# Molecular recognition between a nanobody and a family 2 glycosyltransferase

How does a binder grip a surface that is largely polar and charged? Groups well solvated by water need suitable partners when buried, and exposed nonpolar patches must be covered without crowding them. This site, on a glycosyltransferase family 2 protein from an uncultured Oscillibacter species, poses both problems.

Target sequence: MISVIMLTYNRERLVSRAIESILNQTYRDFEFLIVDNGSTDKSGKIADTYAKQDARIRVIHRERGNIGAGRNTGLDAARGAYITFLDDDDWVEPDFLAFLWKMLEGSGADISICGTLGTIL

Starting nanobody (VHH): DVQLVESGGGVVQPGGSLRLSCVASGYTSSINSYGWYRQAPGKEREKVAHIFSLGSTPYADSAKGRFTISRDESKNTVYLQMNSLRPEDTAAYYCRAVSPRRGASYWGQGTLVTVSS

Computed backbone of the complex, before any changes:
């Protein structure tokens, strides 16, 4: 199982595409942890709406802190054997997690933090 | 299972417009989302636009403001309206359909767009 962690803060216009790109993955064995870092716009409500529709999504609302504190909140809640991060203003290809799983399985390496596949390619 | 057929490509002058169509057939009830991709000669295939089942339509920076993706669910068809075309938009354009519940995605054969004066 892969844990996808997304920290979000005041991204109400972009967070939906980030979330839907994860729900669109061809690799299905994931949990999606959305850490709302004290948003004052609709970002947190948008995330909650998606979580009601898909049980793989877990939303954690916290007081605003630095990026590291927000990511640690996600890491503490993660249950997956592998972890990857997603920015709340990005979106990923449908095979992003399938490719990541194939790389991790084939390498034998434990990749606890992974950037976007676009950076690797 | 799913077949995709693109159409609407052609030769246009810079500043022109084209509308691409992609008709899905077969197991279309499994399709969750569609995307448009392009590949210029000697370059890697790149994403252009995507339309998700719940309404989000992200665009590549190169397409933003000029291209519009849309779908007609009653016809199992996705469109790419391309306006203000430039020579760098010259490429083969491919439709992709994504079926997460089947663990699969499908590609069309492509339609060629050439923008030249």
């Amino acid at each position: 199982m892969i844990s996808v962690i997304m920290l979000t803060y005041n991204r109400e216009r972009l967070v939906s595409r980030a979330i839907e790109s994860i729900l669109n993955q061809t690799y299905r064995d994931f949990e999606f942890l959305i850490v709302d870092n004290g948003s004052t716009d609709k970002s947190g409500k948008i995330a909650d709406t998606y979580a009601k529709q898909d049980a793989r999504i877990r939303v954690i609302h916290r007081e605003r802190g630095n990026i590291g504190a927000g990511r640690n909140t996600g890491l503490d809640a993660a249950r997956g054997a592998y972890i990857t991060f997603l920015d709340d203003d990005d979106w990923v290809e449908p095979d992003f997690l399938a490719f990541l799983w194939k790389m991790l399985e084939g390498s034998g390496a434990d990749i606890s933090i992974c950037g976007t596949l676009g950076t690797i390619l | 299972d799913v077949q995709l057929v693109e159409s609407g490509g052609g030769v246009v002058q810079p500043g022109g417009s084209l509308r691409l169509s992609c008709v899905a057939s077969g197991y279309t009830s499994s399709i969750n989302s569609y995307g448009w991709y392009r590949q210029a000669p000697g370059k890697e295939r790149e994403k252009v636009a995507h339309i998700f089942s719940l309404g989000s339509t992200p665009y590549a920076d190169s397409a933003k403001g000029r291209f519009t993706i849309s779908r007609d669910e009653s016809k199992n068809t996705v469109y790419l309206q391309m306006n203000s075309l430039r020579p760098e938009d010259t490429a083969a354009y491919y439709c992709r359909a994504v079926s997460p519940r089947r663990g699969a995605s499908y590609w069309g054969q492509g339609t060629l767009v050439t923008v030249s004066s």

Numbering is sequential along each chain and follows no antibody scheme. All structures and binding effects here are computed predictions, with no experimental measurement behind them.

The target offers Arg17, Glu20, Ser21 and Asn24 on a helix, and Trp91, Glu93, Pro94 and Asp95 on a loop. Each step makes one substitution in the current lead, the best nanobody so far, which is initially the starting design.

## Step 1: P100H

The binder's Pro100, in CDR3, rests against target Asn24. If the binder takes on P100H, its engagement will likely be severely impaired. No reliable bound arrangement emerges. Histidine is larger and releases proline's backbone constraint, and either change could unsettle the loop.

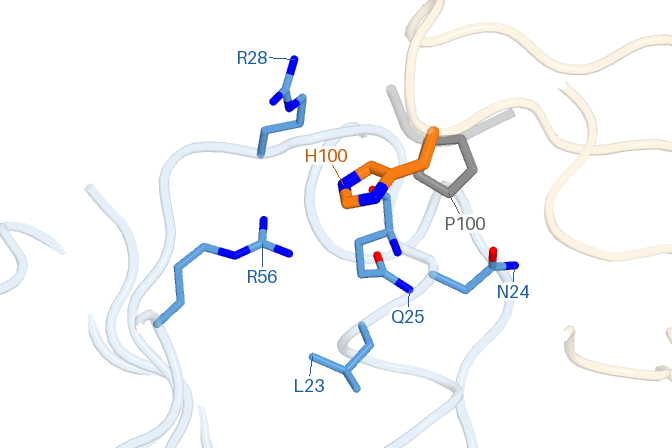
P100H near target Leu23, Asn24, Gln25 and Arg28, with the old side chain gray, the new one orange and target residues blue. Each close-up shows one of several predicted models, with close polar atoms joined by dashes; the discussion ignores those that don't recur across predictions.

## Step 2: S33L

Ser33, in the binder's CDR1, hydrogen-bonds to target Asn24. Relative to the current lead, S33L gives a roughly equivalent predicted binder and is not carried forward. Leucine packs against Asn24 and Pro94, perhaps offsetting the lost bond. Elsewhere, binder Phe52 leaves Trp91, binder Val98 leaves Asn24, and binder Arg101 approaches the like-charged target Arg28.

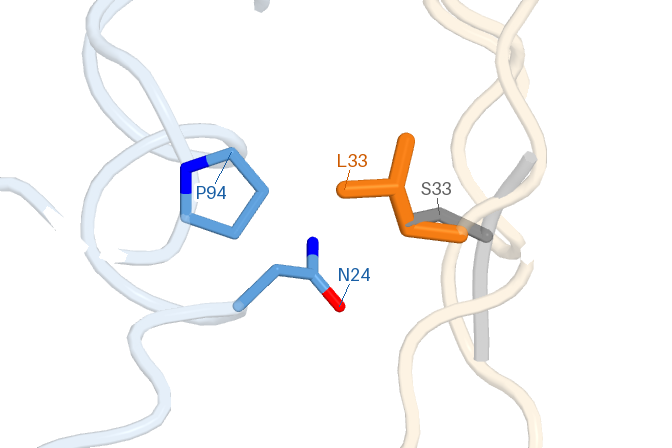
S33L with target Asn24 and Pro94.

## Step 3: R96Q

The binder's Arg96, in CDR3, forms salt bridges with target Glu93 and Asp95 and lies against Pro94. The computed call for R96Q is that binding is about flat, so arginine stays. Glutamine keeps only the Pro94 contact. Binder Tyr37 and Lys47 also lose their polar links to Glu93, and Phe52 its contact with Trp91. These charge pairs may barely repay the cost of shedding water.

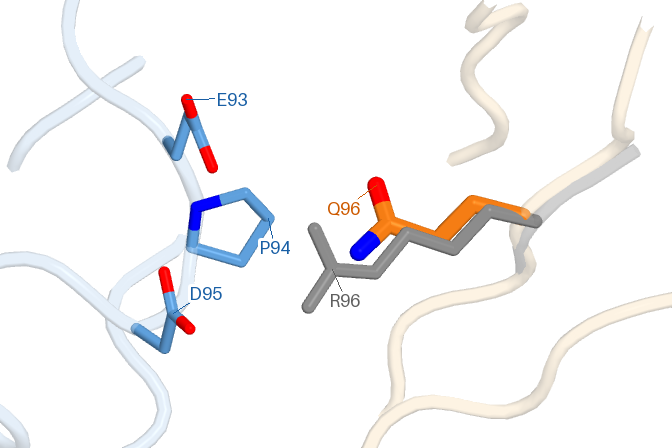
R96Q with target Glu93, Pro94 and Asp95.

## Step 4: R96K

Lysine now replaces the same salt-bridging arginine. The predicted verdict on R96K is a greatly impaired binder, and its placement becomes uncertain. Since neutral glutamine is tolerated, charge cannot be the explanation. Arginine and glutamine both end in flat hydrogen-bonding groups, which may fit here better than an ammonium tip.

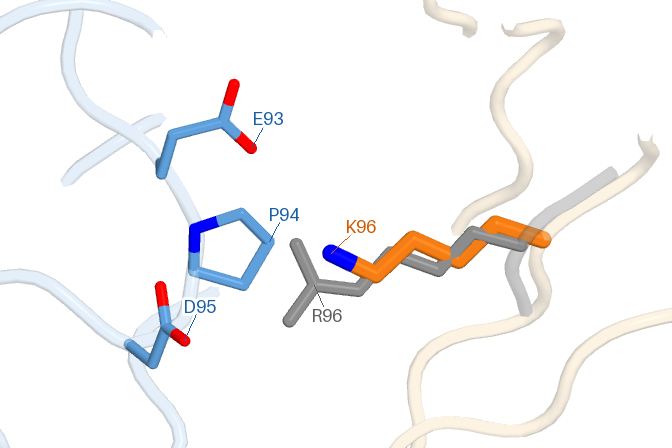
R96K with target Glu93, Pro94 and Asp95.

## Step 5: S33T

S33T adds a methyl group to the binder serine that bonds to target Asn24. With it, engagement will likely be impaired, and no dependable complex is modelled. The larger leucine is accepted, so branching next to the backbone is a more plausible cause than size.

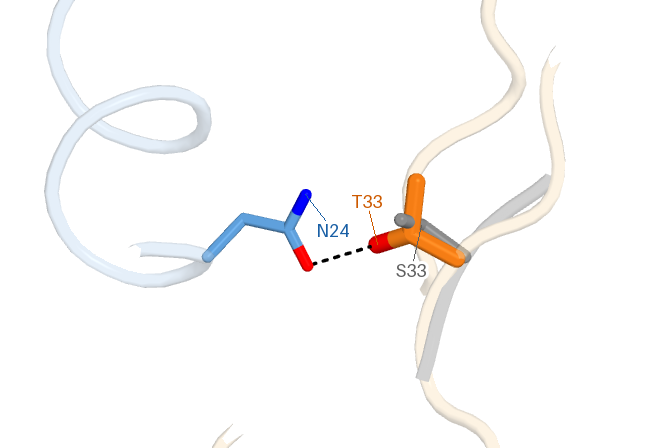
S33T with target Asn24.

## Step 6: F52D

The binder's Phe52, in CDR2, covers target Glu20, Ser21, Asn24 and Trp91. Relative to the current lead, F52D makes a far poorer predicted binder, with no settled position on the target. Aspartate removes a broad nonpolar face and probably brings negative charge close to Glu20.

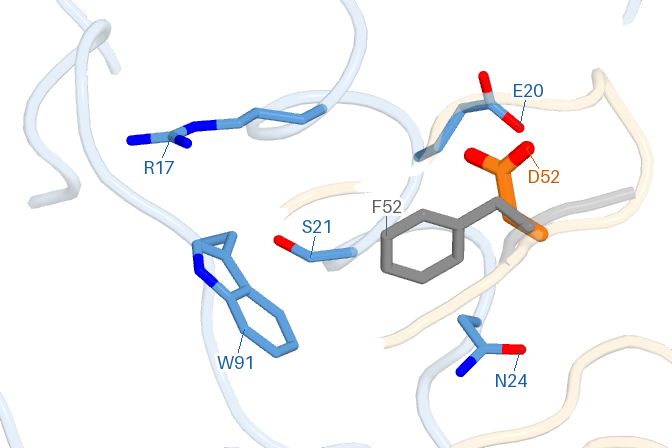
F52D laid onto the earlier design's pose, with target Arg17, Glu20, Ser21, Asn24 and Trp91.

## Step 7: S56G

Ser56, in the binder's CDR2, lies against target Arg17 and hydrogen-bonds to Glu20. The call for S56G is that predicted binding is down. The binding mode becomes unclear, plausibly because glycine lacks the hydroxyl and loosens the loop.

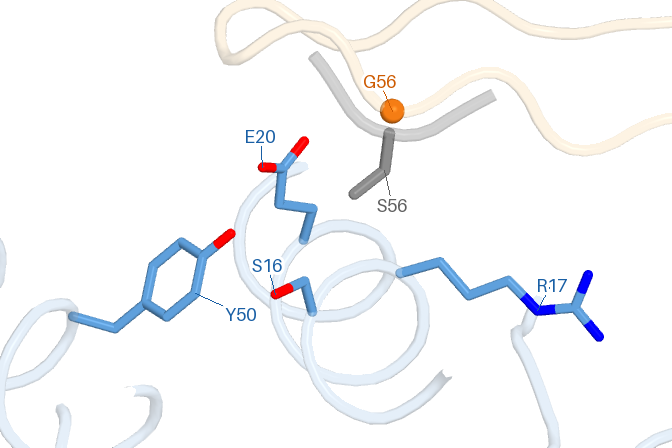
S56G with target Ser16, Arg17, Glu20 and Tyr50.

## Step 8: S33D

S33D puts a carboxylate in place of the binder hydroxyl that meets target Asn24. The computed verdict is an impaired binder, without a trustworthy docked structure. A position that accepts serine or leucine may be too sheltered for a charge.

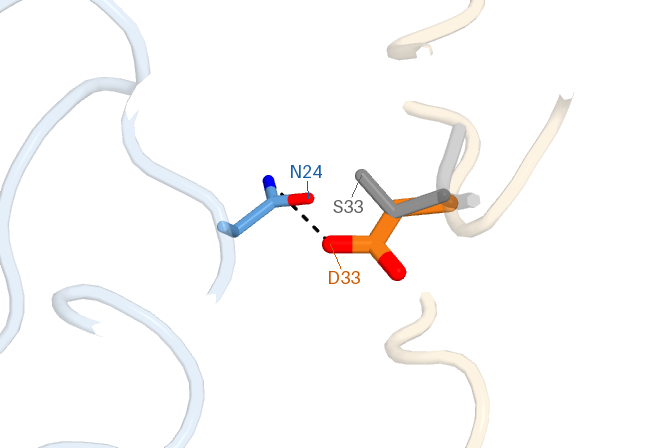
S33D with target Asn24.

## Step 9: S56T

S56T enlarges the binder serine that touches target Arg17 and bonds to Glu20. If the binder takes it on, engagement will likely be enhanced, and this variant becomes the current lead. Threonine keeps both interactions, and its methyl may steady the hydroxyl or improve the fit. The contacts alone do not explain the gain: binder Leu54 loses its backbone bond to Glu20 and its contact with target Tyr50, Phe52 leaves Trp91, and Arg101 nears target Arg28.

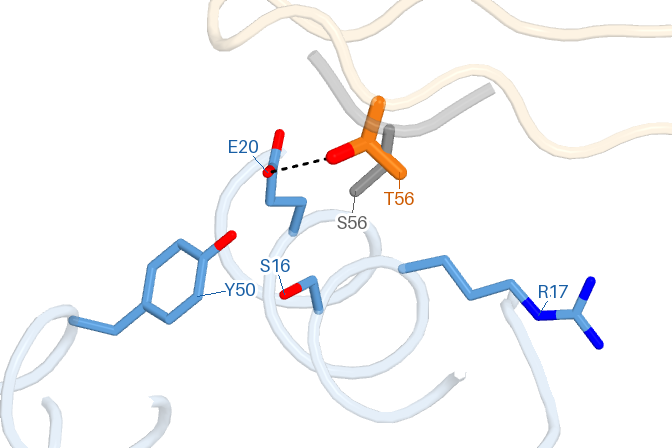
S56T with target Ser16, Arg17, Glu20 and Tyr50.

## Step 10: P58A

The binder's Pro58, in CDR2, sits against target Arg17 and Trp91. Relative to the current lead, now carrying Thr56, P58A gives an equivalent predicted binder and is not adopted. Alanine keeps both contacts, and binder Thr56 additionally reaches target Ser16. A small nonpolar side chain seems sufficient.

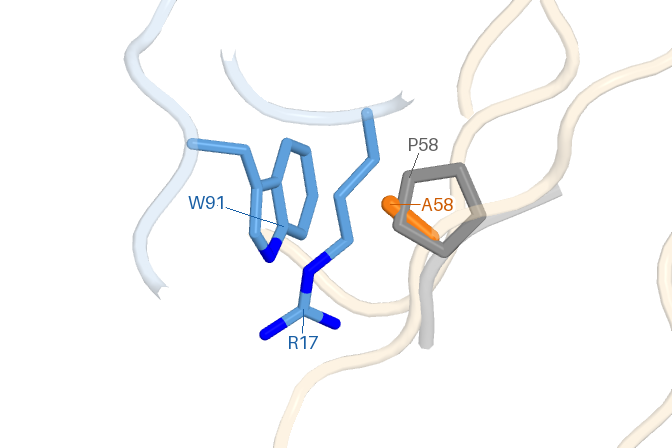
P58A with target Arg17 and Trp91.

## Step 11: A104Y

Ala104, in the binder's CDR3, only grazes target Thr26. For A104Y, the computed call is that binding is down. Tyrosine makes the same marginal contact, so the ring gains nothing visible, and the contacts leave the loss unexplained.

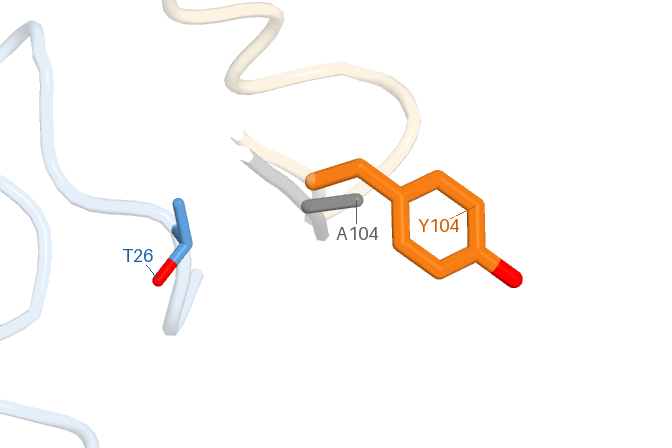
A104Y with target Thr26.

## Step 12: S99A

The binder's Ser99, in CDR3, has no lasting contact with the target. The predicted verdict on S99A is an equivalent binder, and serine stays. Alanine also remains clear of the target, suggesting that this hydroxyl contributes little.

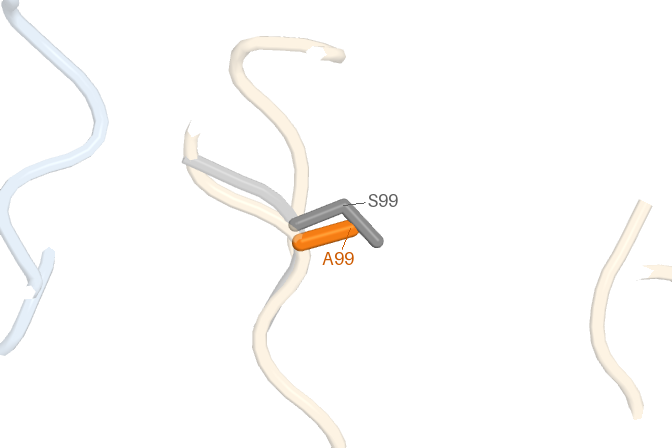
S99A, with no target residue close enough to be drawn.

## Step 13: T56L

The binder's Thr56 touches target Arg17 and bonds to Glu20. With T56L, engagement will likely be severely impaired, and no convincing complex forms in the model. Leucine, like glycine, cannot offer Glu20 a hydroxyl, and its bulk may add crowding.

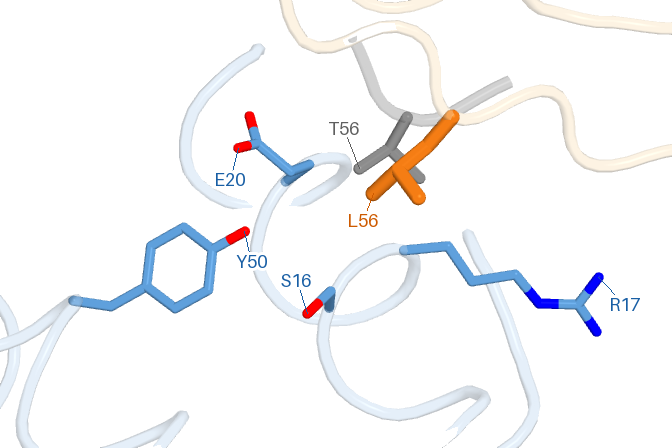
T56L with target Ser16, Arg17, Glu20 and Tyr50.

## Step 14: V98S

Val98, in the binder's CDR3, nestles against target Asn24 and Pro94. Relative to the current lead, V98S makes a much poorer predicted binder whose position is unresolved. The smaller, polar serine probably fails to fill the space between helix and loop.

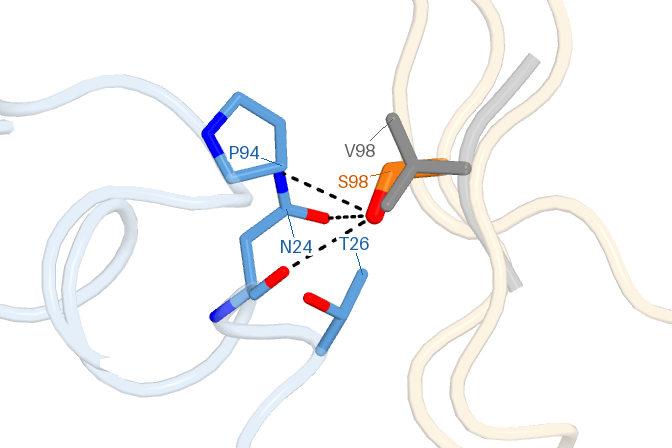
V98S with target Asn24, Thr26 and Pro94.

## Step 15: P58W

P58W puts an indole where the binder's proline meets target Arg17 and Trp91. The call is that predicted binding is sharply down, with no reliable docking. Proline and alanine both fit, so tryptophan is probably too large.

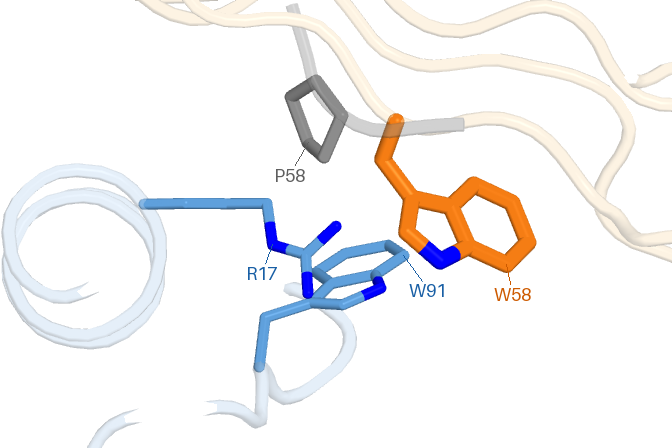
P58W with target Arg17 and Trp91.

## Step 16: S33K

S33K replaces the binder serine bonded to target Asn24 with a long cation. The computed verdict is a greatly impaired binder, with no well-defined complex. Together with aspartate, this suggests that the position resists either charge, despite the target's acidic loop nearby.

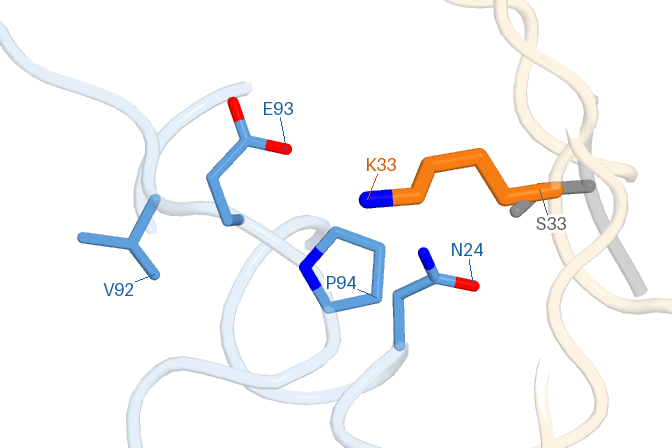
S33K laid onto the earlier design's pose, with target Asn24, Val92, Glu93 and Pro94.

## Step 17: Y59H

The binder's Tyr59, in CDR2, only brushes target Trp91. If the binder takes on Y59H, engagement will likely be severely impaired, and its placement becomes doubtful. So slight a contact cannot account for this; tyrosine may instead support the nanobody's own structure.

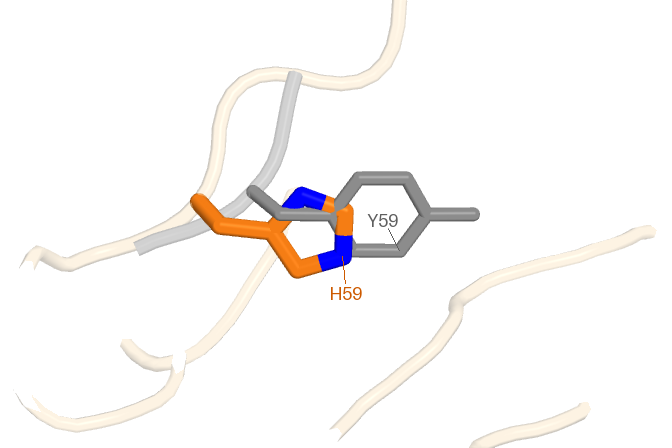
Y59H, with no target residue close enough to be drawn.

## Step 18: N32D

Asn32, in the binder's CDR1, hydrogen-bonds to target Asn24. Relative to the current lead, N32D makes a far better predicted binder and is carried forward. Aspartate has no persistent target contact, and binder Tyr37 loses its bond to Glu93. Binder Arg101 no longer sits near target Arg28, which may ease repulsion. That proximity accompanies the gain in step 9, however, so the contacts give no full explanation.

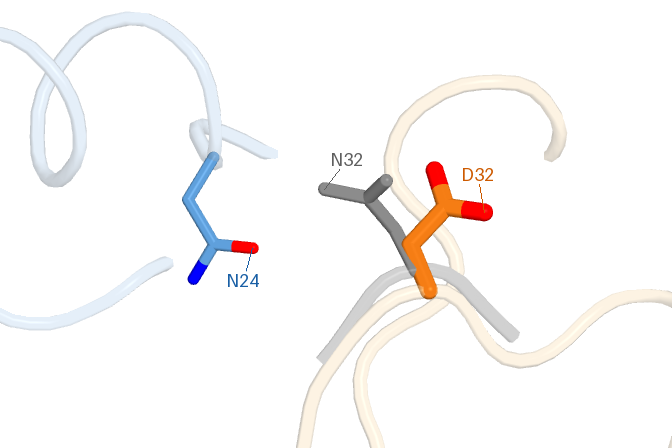
N32D with target Asn24.

## The resulting design

The best design overall combines S56T and N32D. It is predicted to bind far better than the start, although its modelled interface is only moderately certain.

Final sequence: DVQLVESGGGVVQPGGSLRLSCVASGYTSSIDSYGWYRQAPGKEREKVAHIFSLGTTPYADSAKGRFTISRDESKNTVYLQMNSLRPEDTAAYYCRAVSPRRGASYWGQGTLVTVSS

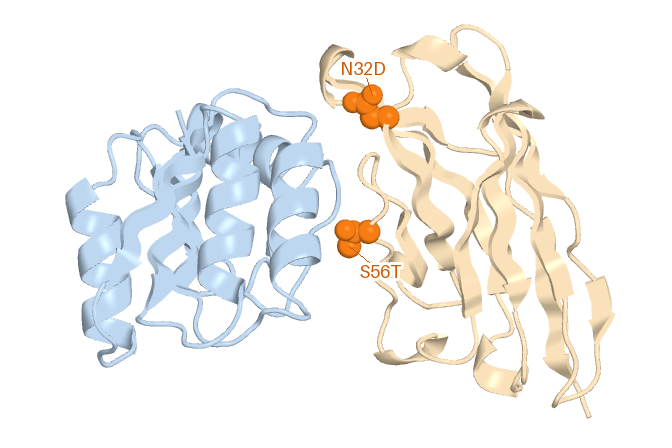
The final complex, with the target pale blue, the binder pale orange and the side chains changed by N32D and S56T as orange spheres.

## What this target asks of a binder

The predictions favor close nonpolar packing around the target's Asn24, supplied by binder Phe52, Val98 and Pro100. Against target Arg17 and Glu20, they favor a small hydroxyl-bearing residue at binder position 56, preferably threonine, and a compact proline or alanine at 58. Binder Lys47 and His50 also cover target Trp91 and make polar contacts with Asp90 and Asn24 respectively, though neither is varied here.

At binder position 96, facing the acidic loop, arginine or glutamine serves, and position 33 accepts serine or leucine. Away from firm contact, the predictions favor aspartate at 32 and keeping Tyr59.

They disfavor threonine or a charge at binder position 33, aspartate at 52, glycine or leucine at 56, lysine at 96, serine at 98, histidine at 59 or 100, and the large aromatics tried at 58 and 104. At this site, predicted binding seems to depend more on side-chain fit than on accumulating hydrogen bonds and salt bridges.